Q: Which residue stands out at this site?

A: A loop glutamine of the target, uroporphyrinogen-III synthase from Lachnospiraceae, which touches all three CDRs of the starting nanobody. Every structure and outcome here is a computed prediction, untested by experiment.

Q: The target sequence is: MEVPAIATVPYMQQPGIRRALDQLEDYSWVVFTSQVGVRIFFEEMAENDVDVRRLSGVHLAVIGEGTRKALRERGILADLMPEVYEGEALAEALIRQGIRGKKILIPRAAKGNQMLVPMLEGAGAYVEDLPIYETVYRECQSIDLKEEFAGGRIDCVVFTSASTVDGFAAVTGGIDYKKVKAACIGRQTQERARQYGMQCYVAEKATIDSLVELTERIKEDEKETQKIKRM

The starting binder, numbered sequentially rather than by an antibody scheme, is: QVQLQESGGGLVQAGGSLRLSCAASGSTFGIEGMGWYRQAPGKQREFVAISADDKILYAGSVKGRFTISRDNAKNTVYLQMNSLEPEDTAVYYCNVYDYGFRYWGQGTQVTVSA

Modelled complex:
Amino acid sequence: MEVPAIATVPYMQQPGIRRALDQLEDYSWVVFTSQVGVRIFFEEMAENDVDVRRLSGVHLAVIGEGTRKALRERGILADLMPEVYEGEALAEALIRQGIRGKKILIPRAAKGNQMLVPMLEGAGAYVEDLPIYETVYRECQSIDLKEEFAGGRIDCVVFTSASTVDGFAAVTGGIDYKKVKAACIGRQTQERARQYGMQCYVAEKATIDSLVELTERIKEDEKETQKIKRM
Amino acid sequence: QVQLQESGGGLVQAGGSLRLSCAASGSTFGIEGMGWYRQAPGKQREFVAISADDKILYAGSVKGRFTISRDNAKNTVYLQMNSLEPEDTAVYYCNVYDYGFRYWGQGTQVTVSA
């Protein structure tokens, strides 16, 4: 039996990010590993009335070109980008800058590269690895799915097989499946989700990357709707 | 929440060996990375070894003497410490990543006598 998968909304009321923003000048580096991390971090700055000039003494590192462009769109040039867009290469590039005794903030997904933090800490940095969103799915056995849907905390559910659709349905009997947005890896998964009455979306390619892109598109549509309702 | 149980520390003469273990329980998301840090008296906690994403990283001071391994079915990480030196004396802490959050054990004392 396969465990169902969920893509969840980035949580915006993270107390750790407020504390980091209050002490922003204490960091030598802020490190971004995704475009989403940049977006959410600066949205939190704006929401907390934190002026971008508070970063003037702080160096910014990015994992790759997409993340660099996200900063540039906000008028900010990254100080460091590795030649290879991987967490280990980013860590090596930071280590070459001399990070012993320095404070480093990493506002990123809850699940990210597992070597980045140990490498930086092994080189003597004080690292604050701050989870500010969830970009992939998590196994649903640790959460009450009915309560999460009722609370509006789930944008969509990610399905990687027809079996994961069946597993989701087995634990969620009684919810309104017409309100469930199903991000499906392929057509067979899509057809199974449709049989339950879900709002089905299918990735252009049967790859995790394509599925992630699909979930981000679904999330953007949700944000537009929420902005309209609050007017 | 993840609960960590460390064992295997103790007193050993220089040149000796010890094997540390750390069992993780209570996780519902699956353990992503497991590793070891240590803290000697009067020093900051320092990295020793980690096993994550089918990769292993060692601190330079222990490379070639220590070997990390995992039993993923038991959510248990091991540290085989060979050719121990007095400078390896420290409290050794298990460190576990479960869905991006770090958990720490209470530590186990390793003492290497000359």

Does F29Y+G100V weaken the interaction?

A: Yes, it is predicted to. Binder F29 in CDR1 has no steady contact, while G100 in CDR3 makes a backbone hydrogen bond with target A110. The variant cannot be placed reliably. Branched valine may disturb that backbone pairing, but neither edit is tested alone.

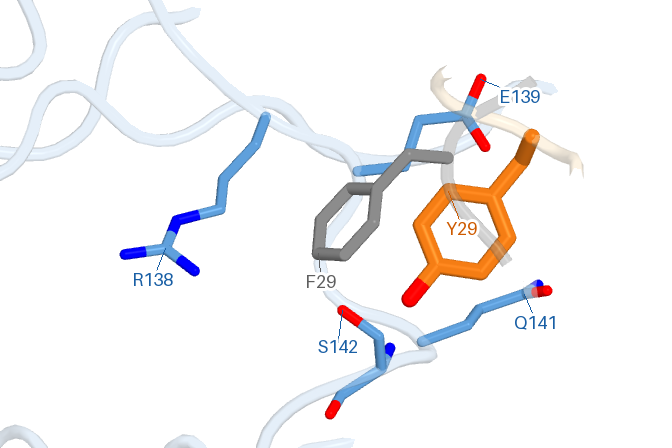
F29Y laid onto the template's pose near target R138, E139, Q141 and S142, with the old side chain gray, the new one orange and target residues blue. Here and below, any dashes link polar atoms that lie close in one sampled model; a bond that most other predictions lack is treated as absent in the text.

Q: Does Y97W+F101V bind more or less avidly than the template, the best design so far?

A: Less avidly, by prediction. In CDR3, Y97 rests against that glutamine, target Q114, and F101 against target P131. The variant's position is uncertain. Aromatic rings stack well on proline, so valine may give up useful surface, though either edit could be responsible.

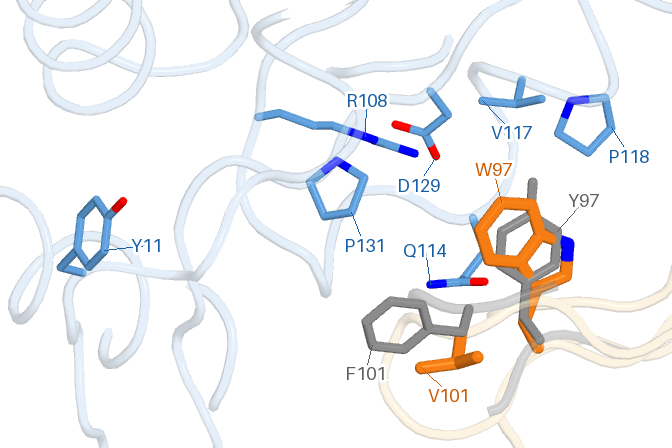
Y97W+F101V among target Y11, Q114, V117, D129 and P131.

Q: Does T28I improve binding, or is it a liability?

A: It is a predicted liability, leaving no dependable binding arrangement. T28 in CDR1 has no lasting hold on the target, so the contacts don't explain this.

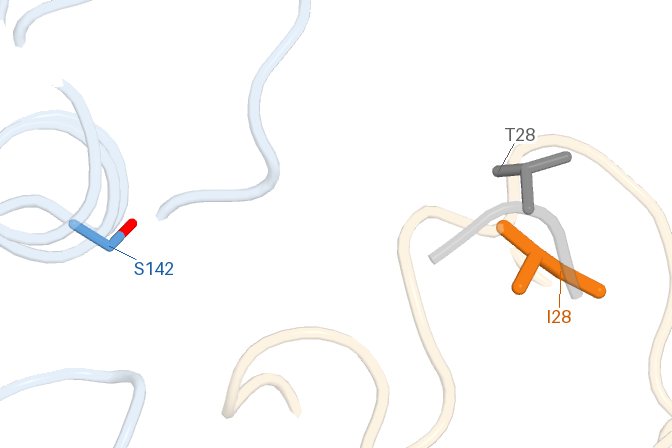
T28I near target S142.

Q: Does binding survive E32D+K55M intact?

A: No, modelled binding weakens. E32 in CDR1 forms a salt bridge with target K111 and touches Q114. K55 in CDR2 pairs with target E88 and lies against M115. Aspartate shortens one reach and methionine removes the other charge, but with the variant's placement unresolved, the cause stays open.

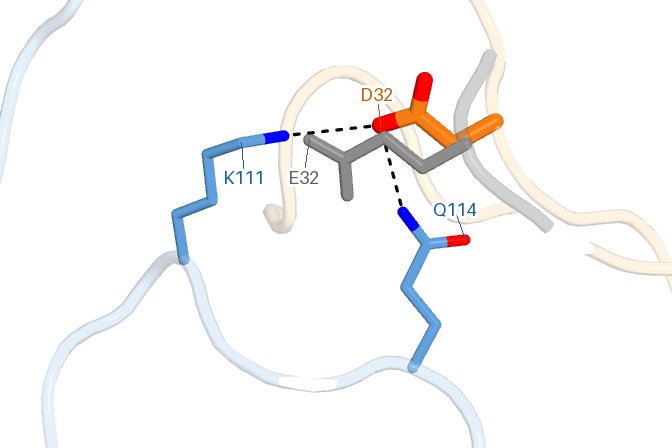
E32D beside target K111 and Q114.

Q: Does F101P+R102K make the binder less effective?

A: Yes, it is expected to bind less well, and no convincing complex emerges. The edits replace the ring on target P131 and the CDR3 arginine that pairs with target E121. Proline restricts the backbone, and lysine offers fewer hydrogen bonds than arginine; either might matter.

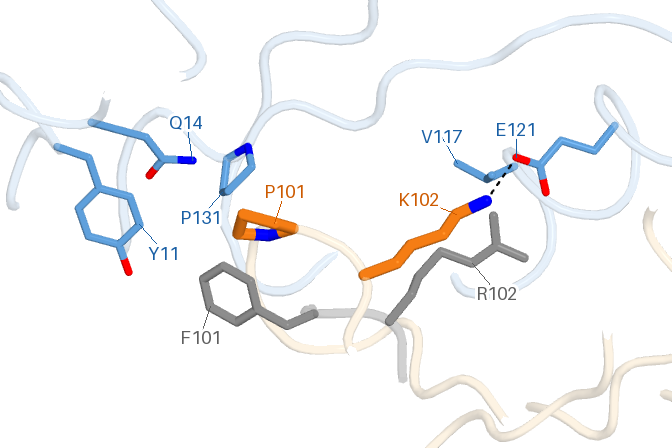
F101P+R102K near target Y11, E121 and P131.

Q: Does R102E weaken the interaction?

A: Yes, the prediction is weaker, with no reliable placement. Glutamate replaces the positive partner of target E121, plausibly turning attraction into repulsion.

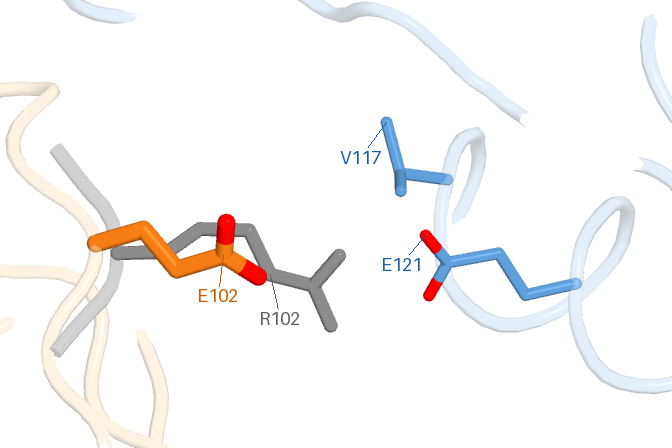
R102E laid onto the template's pose beside target V117 and E121.

Q: Does Y99K+F101M bind more or less avidly?

A: Less avidly, as computed. CDR3 gives up the rings that meet target E134 and P131, and the variant's position is unclear. Lysine could in principle pair with E134, but flexible chains may substitute poorly for flat rings here.

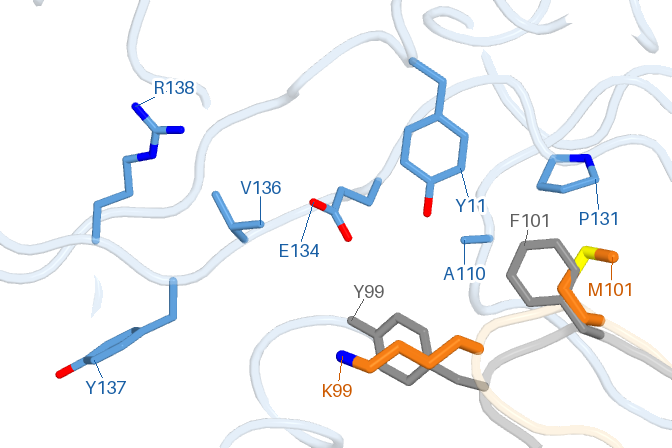
Y99K+F101M near target Y11, A110, P131 and E134.

Q: Is T28N+E32N an improvement or a liability?

A: It improves predicted binding and becomes the template. Position 28 still makes no steady contact. N32 keeps touching target Q114 but loses K111, while binder Y99 gains a hydrogen bond to target E134. The K111 salt bridge therefore looks dispensable, although the edits share the credit.

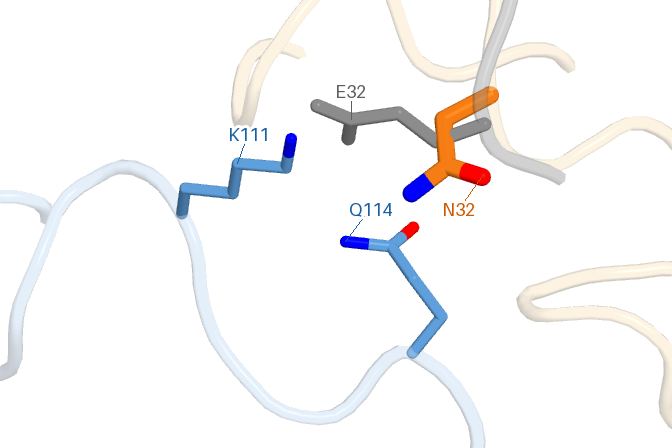
E32N beside target K111 and Q114.

Q: Does binding survive I50F+Y97W intact?

A: Yes, and it is predicted to improve, so both edits carry forward. F50 in CDR2 covers target M115 and P118, as isoleucine does. W97 meets target V117 where tyrosine meets Q114, and framework F47 loses its contact with P118. Larger rings plausibly suit this hydrophobic helical patch. The result also casts suspicion on valine in Y97W+F101V, though the template differs.

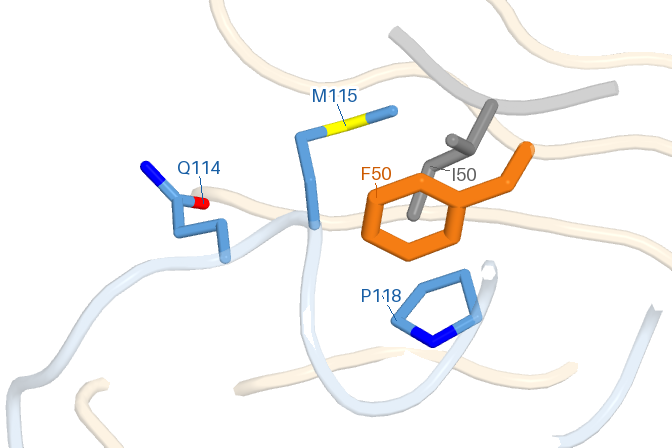
I50F beside target Q114, M115 and P118.

Q: Does G33R+A52P make the binder less effective?

A: Yes, far less effective in the prediction. G33 in CDR1 only grazes target Q114, and A52 in CDR2 sits against it. The variant has no trustworthy placement. Arginine may bring unwelcome charge near target K111, or proline may distort CDR2.

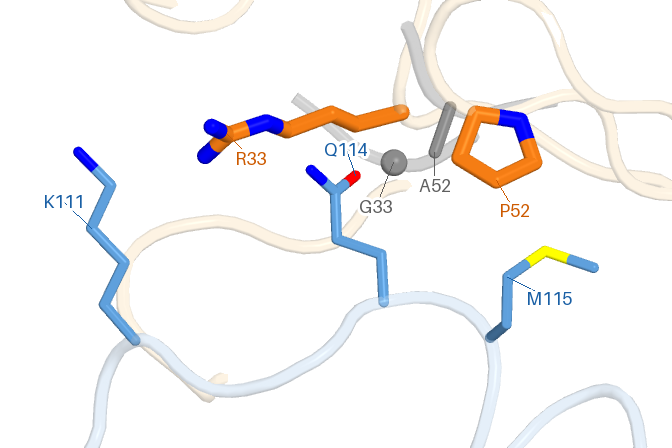
G33R+A52P near target K111, Q114 and M115.

Q: Does G33Q weaken the interaction?

A: No, the modelled interaction tightens, and this becomes the template. Q33 lies against target Q114, which glycine hardly reaches. Binder N32 lets go of Q114, and W97 gains a hydrogen bond to target D129. Position 33 evidently has room, and a neutral amide seems to suit its glutamine neighbour.

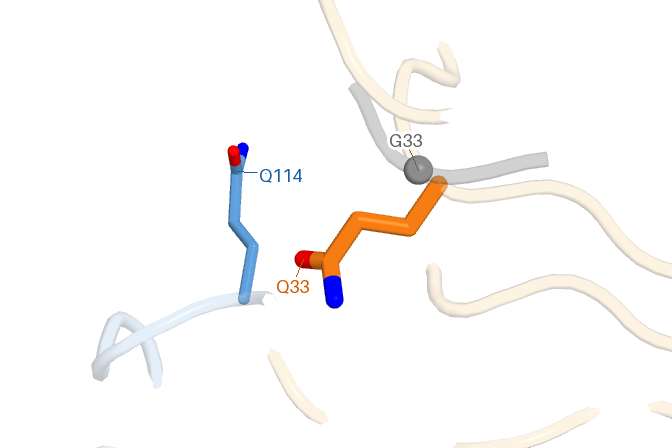
G33Q beside target Q114.

Q: Does N28T+K55R bind more or less avidly?

A: About equally, by prediction, so the template stays. Position 28 remains without a steady partner. R55 preserves the salt bridge with target E88 and the contact with M115, while binder D53 loses a hydrogen bond to Q114. Either long, positive side chain appears to serve.

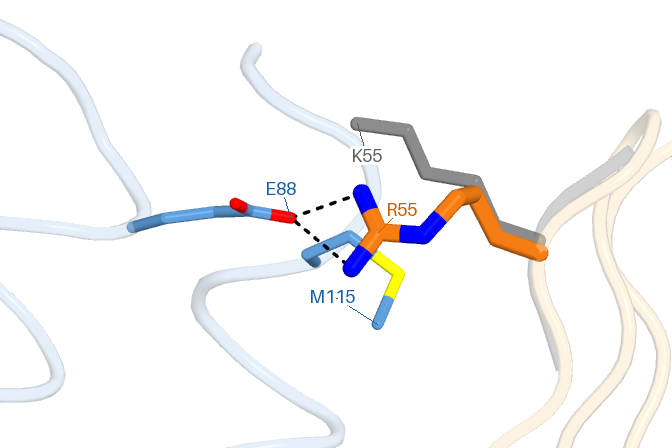
K55R beside target E88 and M115.

Q: Is I56T an improvement or a liability?

A: Neither; it is predicted to be roughly neutral and is not kept. Neither side chain at this CDR2 position steadily engages the target.

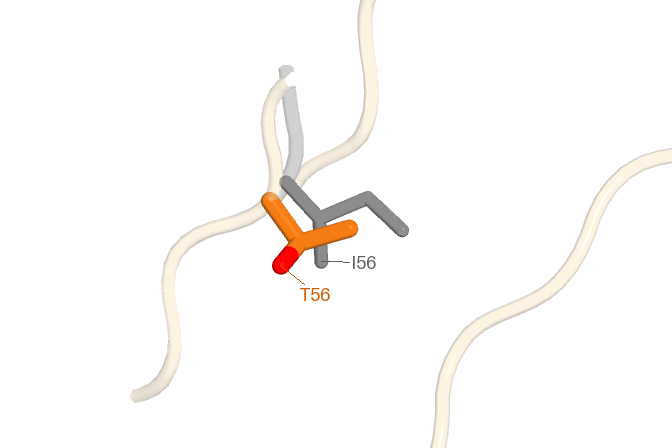
I56T, with no target residue close enough to be drawn.

Q: Does binding survive Y99R+G100A intact?

A: No, computed binding weakens. Y99 lies against target A110, K111 and E134 and hydrogen-bonds to E134; R99 makes only a salt bridge with E134. A100 keeps the backbone bond to A110 and adds contact with A110 and P131. Elsewhere, framework Q44 gains a hydrogen bond to target Y126, and W97 loses its bond to D129. Charge pairing may not repay the ring's broad contact, though alanine could also contribute.

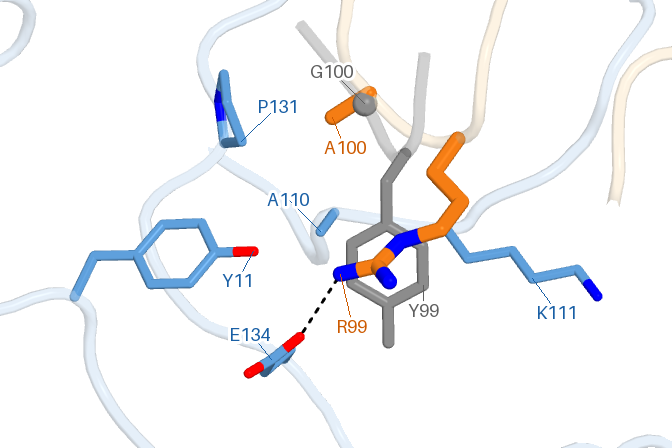
Y99R+G100A among target Y11, A110, K111, P131 and E134.

Q: Which design is best overall?

A: The one carrying T28N+E32N+G33Q+I50F+Y97W, which has a confidently modelled interface and is predicted to bind far better than the start.

Its sequence is: QVQLQESGGGLVQAGGSLRLSCAASGSNFGINQMGWYRQAPGKQREFVAFSADDKILYAGSVKGRFTISRDNAKNTVYLQMNSLEPEDTAVYYCNVWDYGFRYWGQGTQVTVSA

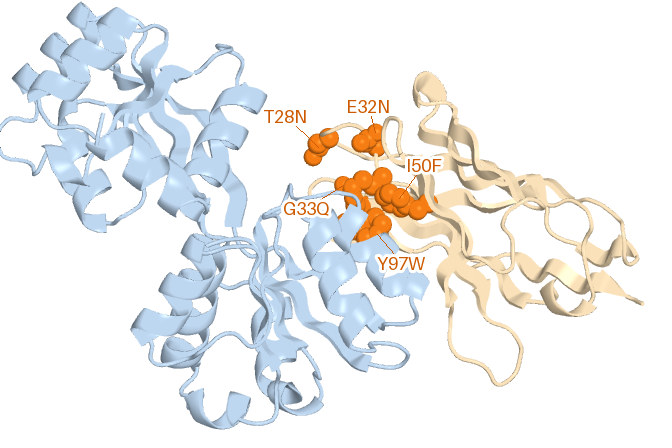
The final complex, with the target pale blue, the binder pale orange and side chains that differ from the start as orange spheres.

Q: What does this target want from a binder?

A: The predictions favor hydrophobic cover for its helical patch: binder F50 and L57 over M115 and P118, and W97 against V117, with a hydrogen bond to D129. Around target Q114, they favor neutral amides at binder positions 32 and 33, alongside A52 and D53. Positive side chains suit the target's glutamates at two places: lysine or arginine at 55 for E88, and arginine at 102 for E121, which framework Y37 also hydrogen-bonds.

In CDR3, they favor Y99 at target E134, G100 pairing with the A110 backbone, and F101 against Y11 and P131. Every variant replacing one of these three fares worse, though always with a second edit. The predictions argue against a negative charge at 102, isoleucine at 28, and especially the combination of arginine at 33 and proline at 52.